The starting design is an arginine-rich, 74-residue minibinder, built from helices and ending in a short loop. Its target is a DUF1579 domain-containing protein from Streptomyces phaeofaciens, and at the outset modelling finds no settled way for the two to sit together. All structures and binding effects here, however plausible, are computed and have not been measured.

Target: MSSPHDFDFLHGDVWHIANRRRTDFLDPDGTWEAFPATARCLPLFDGAANLDEIDMPHLGAKGLTLRLFDPALRTWSLHWSSSTTGTLFPPVVGRFEDGHGTFHGEDTHDGKDVRVRFVWSGISPAAAHWEQAFSVDGGQTWVTNWTMALSRPASGTRTG

Starting design: SRRRRYEFRSRLRRELKPGLSEAEIRALLRRAFRKYGMSERLRRRYLAIVEAAGGDADLARRALLFDMNQRSRD

Structure prediction before any mutation:
């Protein structure tokens, strides 16, 4: 059951992120680009919200994600902006189940209506995985077009 | 103008190759904006991206391609 603590794993020390991102988001046979990034997540609302900034120097850009927990619906809404646009994109909404977060939204891309899916998985204090996929056919088929492998040292761990 | 935005971005994705100079990037943008009639707001955004790269043409190219391939703003 989703809770305001679902994203607590993101808080704390900097994440190192290995990105893979398609050069064309809608081409399932298209090329991938790989680049590093870093991010740090700030808890807000006693954990019921958070804000992170991802720094992507390879792209000359930063990204911003605001995550908000709705206590009545027990869902999260995830809001993205990039430093190149200065606008918030339509959010994706979803929840966690068994350590797996699935979020959906709607947008347009290159003049087409698309459904957007985020998946968070592999979650621990030192590792996590995020992926984005688009569908142009109402969710029947999906093109995964951006993945992030998050890692950091297991900080705060002490022997004895 | 949906079709025009798609064609504009597709053309730029093909033409923004590694190794272009900043002047060549600006020339590509100018031709594409002229041909497809893109908005003044989009033109200013793309030129601001090039300016923010501070003379590093390959960074400008990567930043432009990143912006083109985000979720659409219209």
């Amino acid at each position: 059951m989703s809770s305001p603590h679902d994203f607590d794993f993101l808080h704390g020390d900097v994440w190192h992120i290995a990105n893979r991102r398609r050069t064309d988001f809608l081409d399932p046979d298209g090329t991938w680009e790989a680049f590093p990034a870093t991010a740090r997540c700030l808890p807000l609302f006693d954990g019921a919200a958070n804000l992170d900034e991802i720094d992507m120097p390879h792209l000359g850009a930063k990204g911003l994600t605001l995550r908000l927990f709705d206590p009545a619906l027990r869902t999260w809404s995830l809001h993205w902006s990039s430093s190149t646009t200065g606008t918030l994109f339509p959010p994706v909404v979803g929840r966690f189940e068994d350590g797996h977060g699935t979020f959906h939204g709607e947008d347009t891309h290159d003049g087409k209506d698309v459904r957007v899916r985020f998946v968070w998985s592999g979650i621990s204090p030192a590792a996590a995985h995020w992926e984005q996929a688009f569908s142009v056919d109402g969710g029947q088929t999906w093109v995964t077009n951006w993945t992030m492998a998050l890692s950091r040292p297991a900080s705060g761990t002490r022997t004895g | 103008s949906r079709r025009r935005r798609y064609e504009f971005r597709s053309r730029l994705r093909r033409e923004l190759k590694p190794g272009l100079s900043e002047a060549e990037i600006r020339a590509l943008l100018r031709r594409a904006f002229r041909k497809y009639g893109m908005s003044e707001r989009l033109r200013r955004r793309y030129l601001a991206i090039v300016e923010a790269a501070g003379g590093d043409a390959d960074l400008a190219r990567r930043a432009l391609l990143f912006d083109m391939n985000q979720r659409s703003r219209d």

Each mutant is made from the baseline, meaning the best design so far, and compared with it. Substitutions are always in the binder.

## Gln70 to Arg

The predicted outcome of Gln70 to Arg, in the terminal loop, is a loss of affinity. Neither version docks reliably, so no contact explains the cost of the extra positive charge.

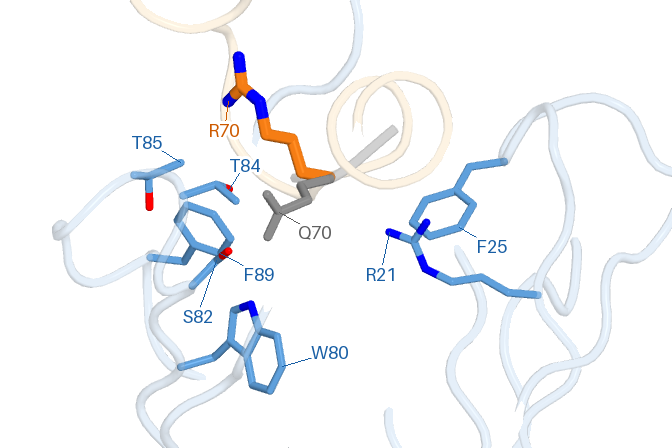
Gln70 to Arg near the target's Trp80 and Phe89, with the old side chain gray, the new one orange and target residues blue. In every panel, a dashed line is a polar contact in that particular model; a bond that most other predictions lack is treated as absent in the text.

## Asp67 to Tyr

With Asp67 to Tyr, in helix 4, predicted affinity stays about level. Trading an acid for an aromatic ring leaves the pose unresolved, and the baseline stands.

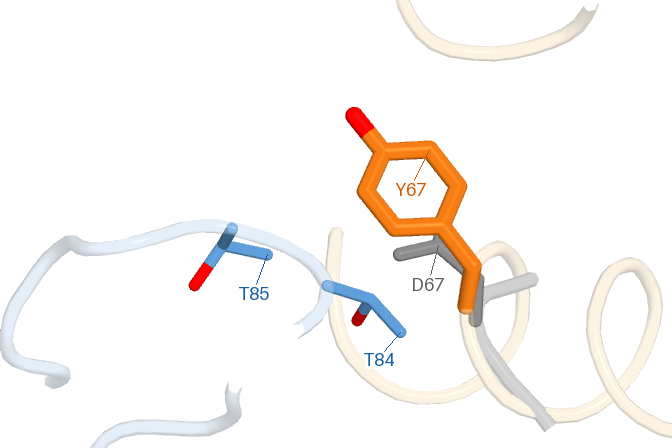
Asp67 to Tyr beside the target's Thr84 and Thr85.

## Positions 62, 63, 71 and 74

Arg62 to Ala, Ala63 to Leu, Arg71 to Gly and Asp74 to Glu are together a step backward in modelled binding. They alter both helix 4 and the loop, and without a dependable pose the blame cannot be placed.

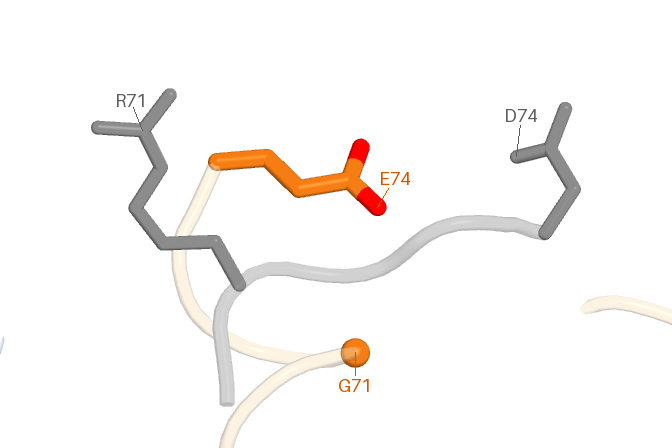
Arg71 to Gly and Asp74 to Glu, with the old binder overlaid on the new pose and no target residue close enough to draw.

## Arg62 to Leu

Set against the baseline, Arg62 to Leu is predicted to bind worse. Leucine removes charge and hydrogen-bond donors from this helix 4 position, but the placement remains too uncertain to say whether that is why.

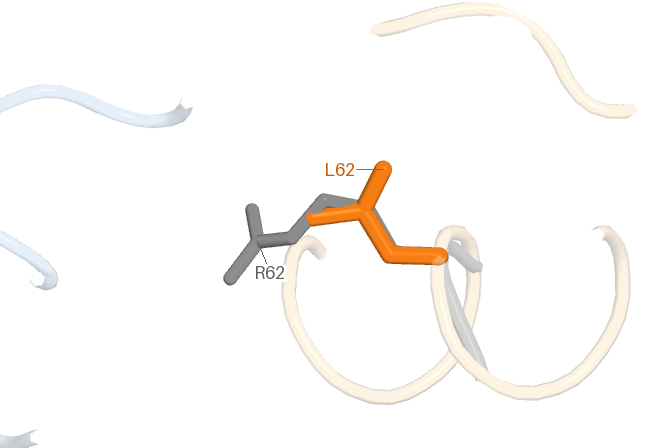
Arg62 to Leu, with the old binder overlaid on the new pose and no target residue within drawing range.

## Asn69 to Arg

The Asn69 to Arg substitution reduces predicted affinity. A compact amide in helix 4 becomes a long cation, again with no trustworthy contacts to interpret. The starting design remains the baseline.

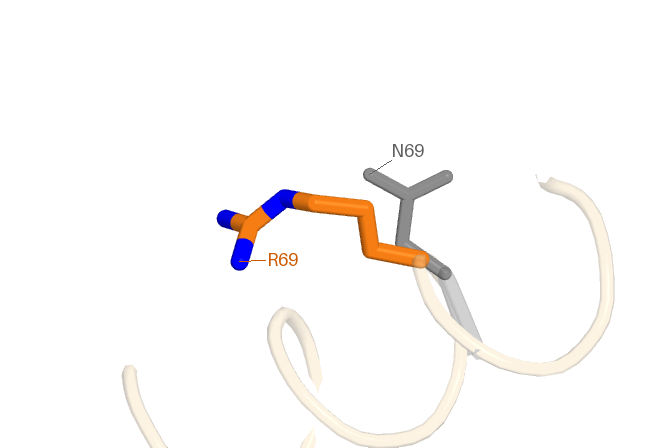
Asn69 to Arg, with the old binder overlaid on the new pose and no target residue near enough to show.

## Arg73 to Asn

For Arg73 to Asn, the prediction is a large gain of affinity, and a well-defined pose appears. In the terminal loop, Asn73 rests against the target's His109 and hydrogen-bonds to it and to Asp110, including the Asp110 backbone. A short amide can both donate and accept hydrogen bonds at close range, which probably suits this spot better than arginine's long reach. This mutant becomes the baseline.

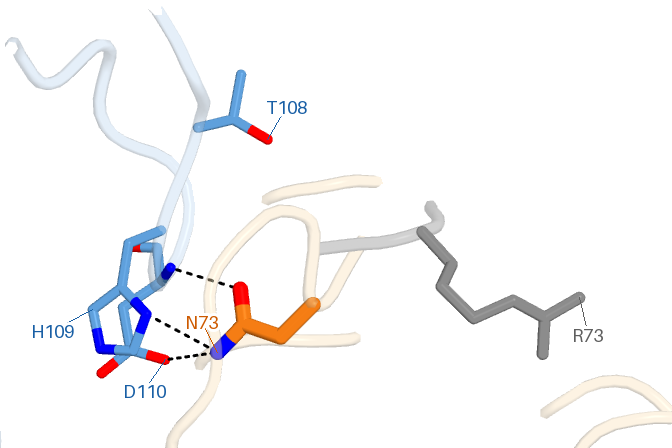
Arg73 to Asn, with the old binder overlaid on the new pose, beside the target's Thr108, His109 and Asp110.

## Arg2 to Asp

Predicted affinity diminishes with Arg2 to Asp, in helix 1. Both side chains touch the target's Gly111, but only arginine forms a salt bridge with its Asp113. Reversing the charge near that acid is the likely cost.

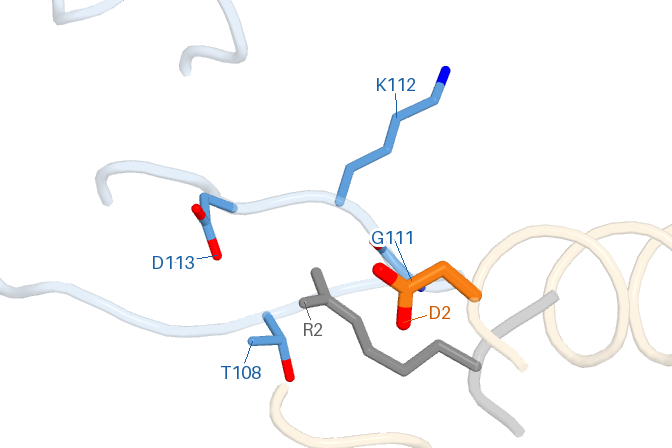
Arg2 to Asp near the target's Gly111, Lys112 and Asp113.

## Arg9 to Leu

In modelled binding, Arg9 to Leu is a long step backward. Arg9 reaches from helix 1 to form a salt bridge with the target's Asp110. Leucine cannot do this, and the pose becomes uncertain, suggesting that the charge pair helps hold the binder in place.

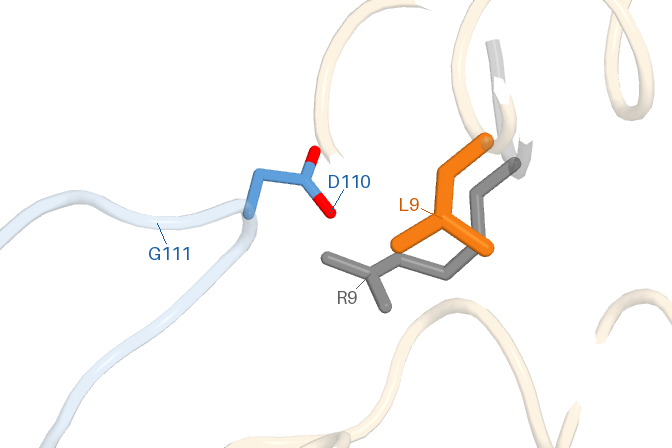
Arg9 to Leu beside the target's Asp110 and Gly111.

## Positions 6, 59, 62 and 73

Combining Tyr6 to Leu, Leu59 to Met, Arg62 to Lys and Asn73 to Arg gives far worse predicted binding. In the baseline, Tyr6 lies against the target's Asp110, the binder's Leu59 meets the target's own Leu59, and Arg62 hydrogen-bonds to the target's His58 backbone. The mutant has no reliable pose. Undoing Asn73 may be enough to explain this, though the other substitutions could contribute.

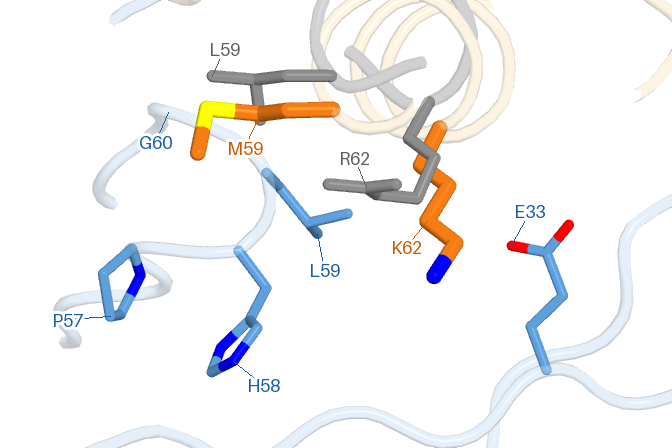
Leu59 to Met and Arg62 to Lys near the target's Glu33, His58 and Leu59.

## Ala52 to Arg

The Ala52 to Arg substitution enhances predicted affinity. Alanine in helix 3 has no steady contact, and arginine only grazes the target's Gly60, Ser83 and Thr84. Meanwhile, hydrogen bonds are lost from Asn69 to the target's Phe25 backbone and from Gln70 to its Thr84, so the contacts do not account for the gain. Arg52 joins Asn73 in the baseline.

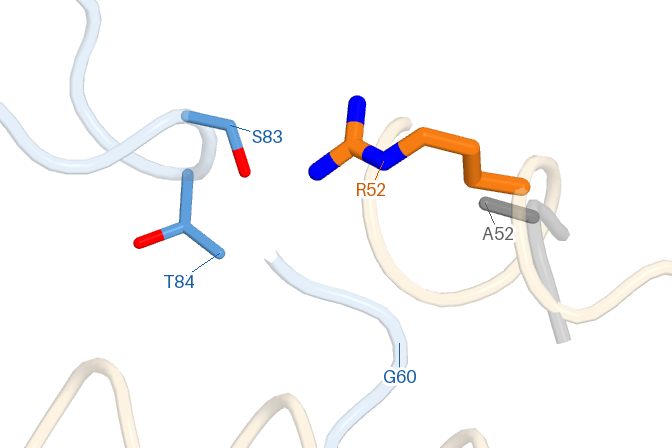
Ala52 to Arg near the target's Gly60, Ser83 and Thr84.

## Arg71 to Phe

The computed outcome of Arg71 to Phe is a large loss of affinity. From the loop, Arg71 packs against the target's Phe89, Asp107, Val116 and Phe134, forms a salt bridge with Asp107 and hydrogen-bonds to the Pro90 backbone. Phenylalanine keeps the packing but neither polar link. Despite its hydrophobic lining, this site seems to need a charged tip as well.

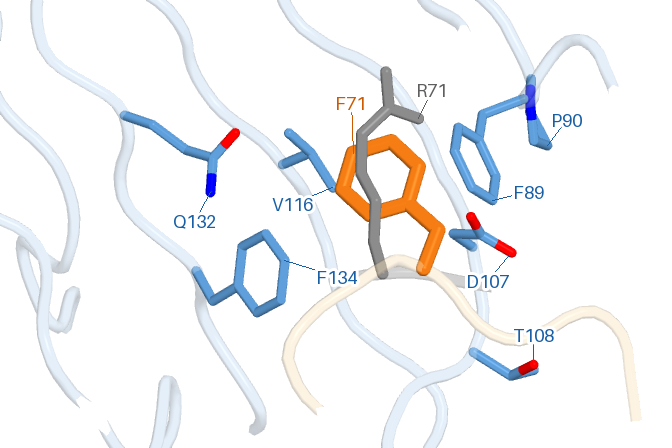
Arg71 to Phe among the target's Phe89, Pro90, Asp107, Val116 and Phe134.

## Arg9 to Phe

With Arg9 to Phe, predicted affinity falls below the baseline. The ring lies against the target's Asp110 but cannot replace the salt bridge, and Asn73 loses its hydrogen bond to the target's His109. New contacts from Arg5, Arg13 and Phe66 apparently do not compensate. As with leucine, a nonpolar side chain seems a poor partner for this acid.

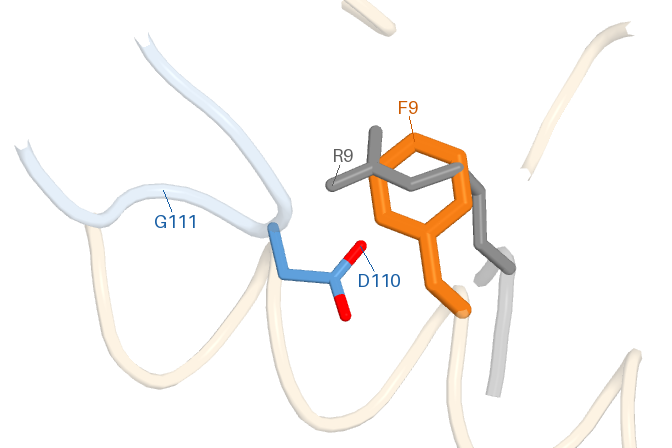
Arg9 to Phe next to the target's Asp110 and Gly111.

## Arg2 to Asp, with Arg52 present

On the current baseline, Arg2 to Asp is a major setback for modelled binding. Again the touch on the target's Gly111 survives while the salt bridge to its Asp113 goes. Asp74 also loses its hydrogen bond to the Gly111 backbone. Despite some new contacts along helix 4, the repeat suggests that an acid is unwelcome here.

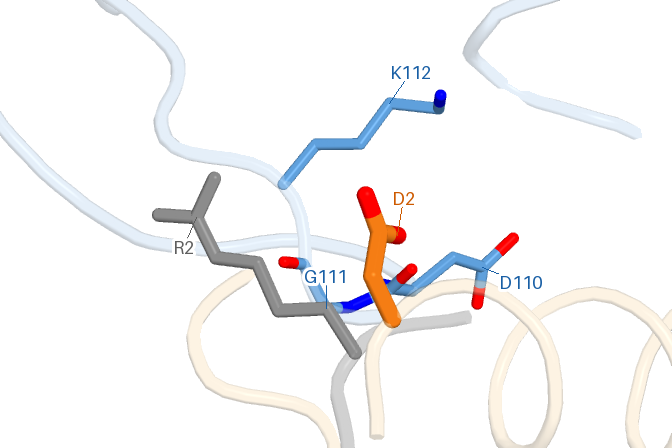
Arg2 to Asp, with the old binder overlaid on the new pose, near the target's Asp110, Gly111 and Lys112.

## Gln70 to Phe

Against the baseline, Gln70 to Phe is predicted to bind far worse. Glutamine touches the target's Phe89, and its backbone hydrogen-bonds to His109. The ring packs more widely, on the target's Trp80, Ser82, Thr85 and Phe89, but that backbone bond disappears, as do Asn69's hydrogen bonds to the target's Arg21 and Arg22. The bulky ring may fit only by displacing the neighboring chain.

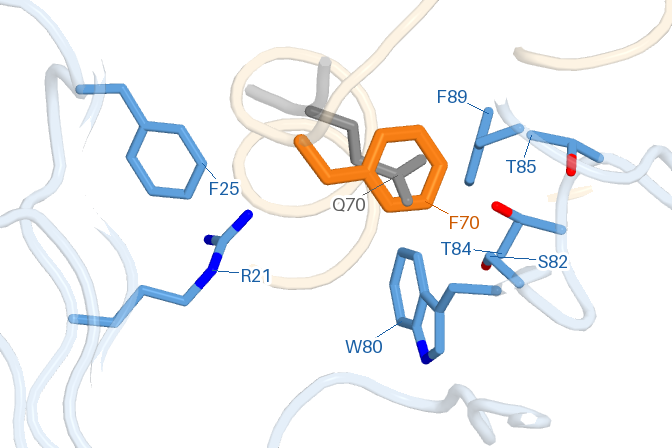
Gln70 to Phe among the target's Trp80, Ser82, Thr85 and Phe89.

## Phe66 to Trp

The Phe66 to Trp substitution sharply reduces predicted affinity. Phe66, in helix 4, sits against the target's Arg21, Met56, Leu59 and Ala61. Tryptophan keeps these, reaches the target's Trp80 and Trp146, and hydrogen-bonds to its Ser82. However, Asn69 loses its hold on the target's Phe25 and Arg22 backbone. Here too, extra bulk may gain local contact at a neighbor's expense.

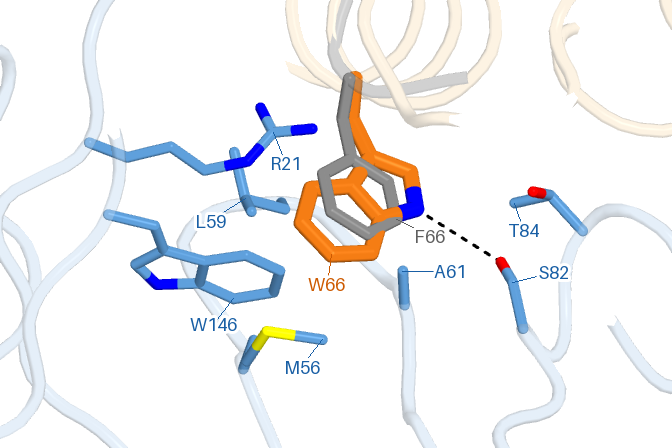
Phe66 to Trp among the target's Arg21, Met56, Leu59, Ser82 and Trp146.

## Arg71 to Ile

For Arg71 to Ile, the prediction is a steep loss of affinity, and the pose is no longer dependable. Short, branched isoleucine can supply neither the salt bridge to the target's Asp107 nor the hydrogen bond to its Pro90 backbone. Together with the phenylalanine result, this points to arginine as an anchor.

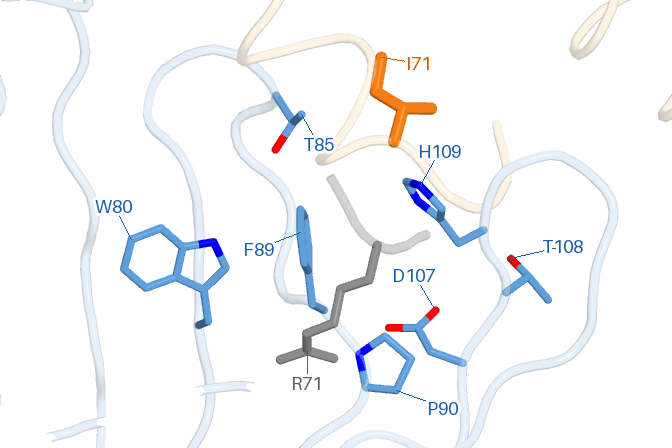
Arg71 to Ile, with the mutant overlaid on the earlier design's pose, near the target's Phe89, Pro90 and Asp107.

## Positions 5, 59, 66 and 70

With Arg5 to Ala, Leu59 to Ala, Phe66 to Tyr and Gln70 to Leu, predicted affinity improves over the baseline. Position 5 has no steady contact either way, and Ala59 gives up packing on the target's Leu59 and Gly60. Tyr66 keeps phenylalanine's packing and adds a hydrogen bond to the target's Ser82, while its backbone bonds to Arg21. Leu70 moves from the target's Phe89 to Trp80 and preserves the backbone bond to His109.

Elsewhere, Arg61 gains a salt bridge with the target's Glu33, while Arg2 loses its contacts. Tyrosine and leucine may reach Ser82 and Trp80 without the crowding suspected for tryptophan at 66 and phenylalanine at 70, but no single substitution can be credited. All four are kept.

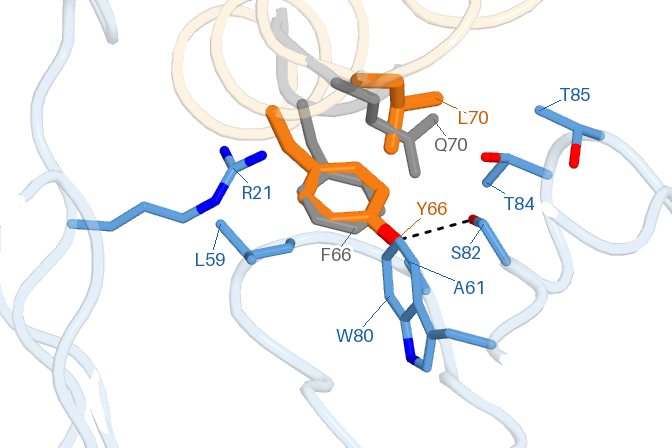
Phe66 to Tyr and Gln70 to Leu near the target's Arg21, Trp80 and Ser82.

## What the target wants

This last mutant is the best design overall, with a confidently modelled interface and far better predicted binding than the start. It carries Ala5, Arg52, Ala59, Tyr66, Leu70 and Asn73.

Final design: SRRRAYEFRSRLRRELKPGLSEAEIRALLRRAFRKYGMSERLRRRYLAIVERAGGDADAARRALLYDMNLRSND

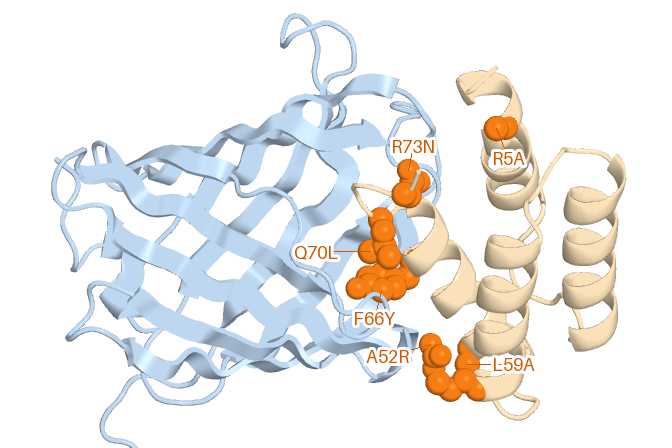
The whole final complex, with the target pale blue, the binder pale orange and side chains that differ from the start as orange spheres.

The predictions favor a binder whose terminal loop follows the target's Asp107 to Gly111 stretch. Position 71 wants arginine, pairing with the target's Asp107 amid hydrophobic side chains, and position 73 wants a short amide against His109 and Asp110. The binder's Ser72 and Asp74 add hydrogen bonds along the same stretch. In helix 1, position 9 wants a positive charge facing the target's Asp110, supported by Tyr6 and Arg13.

At the end of helix 4, the models favor a moderately sized aromatic at 66 against the target's Met56, Leu59 and Ala61, followed by Asn69 bonding to the target's backbone and, in the best combination, Leu70 against its Trp80. Arg62 and Arg52 are worth retaining, although their benefit is less well explained.

The predictions argue against nonpolar replacements for Arg9 or Arg71, an acid at 2, arginine at 73, and the larger rings of tryptophan at 66 or phenylalanine at 70. On this target, added packing is not expected to pay when it costs the salt bridges and backbone hydrogen bonds that appear to position the binder.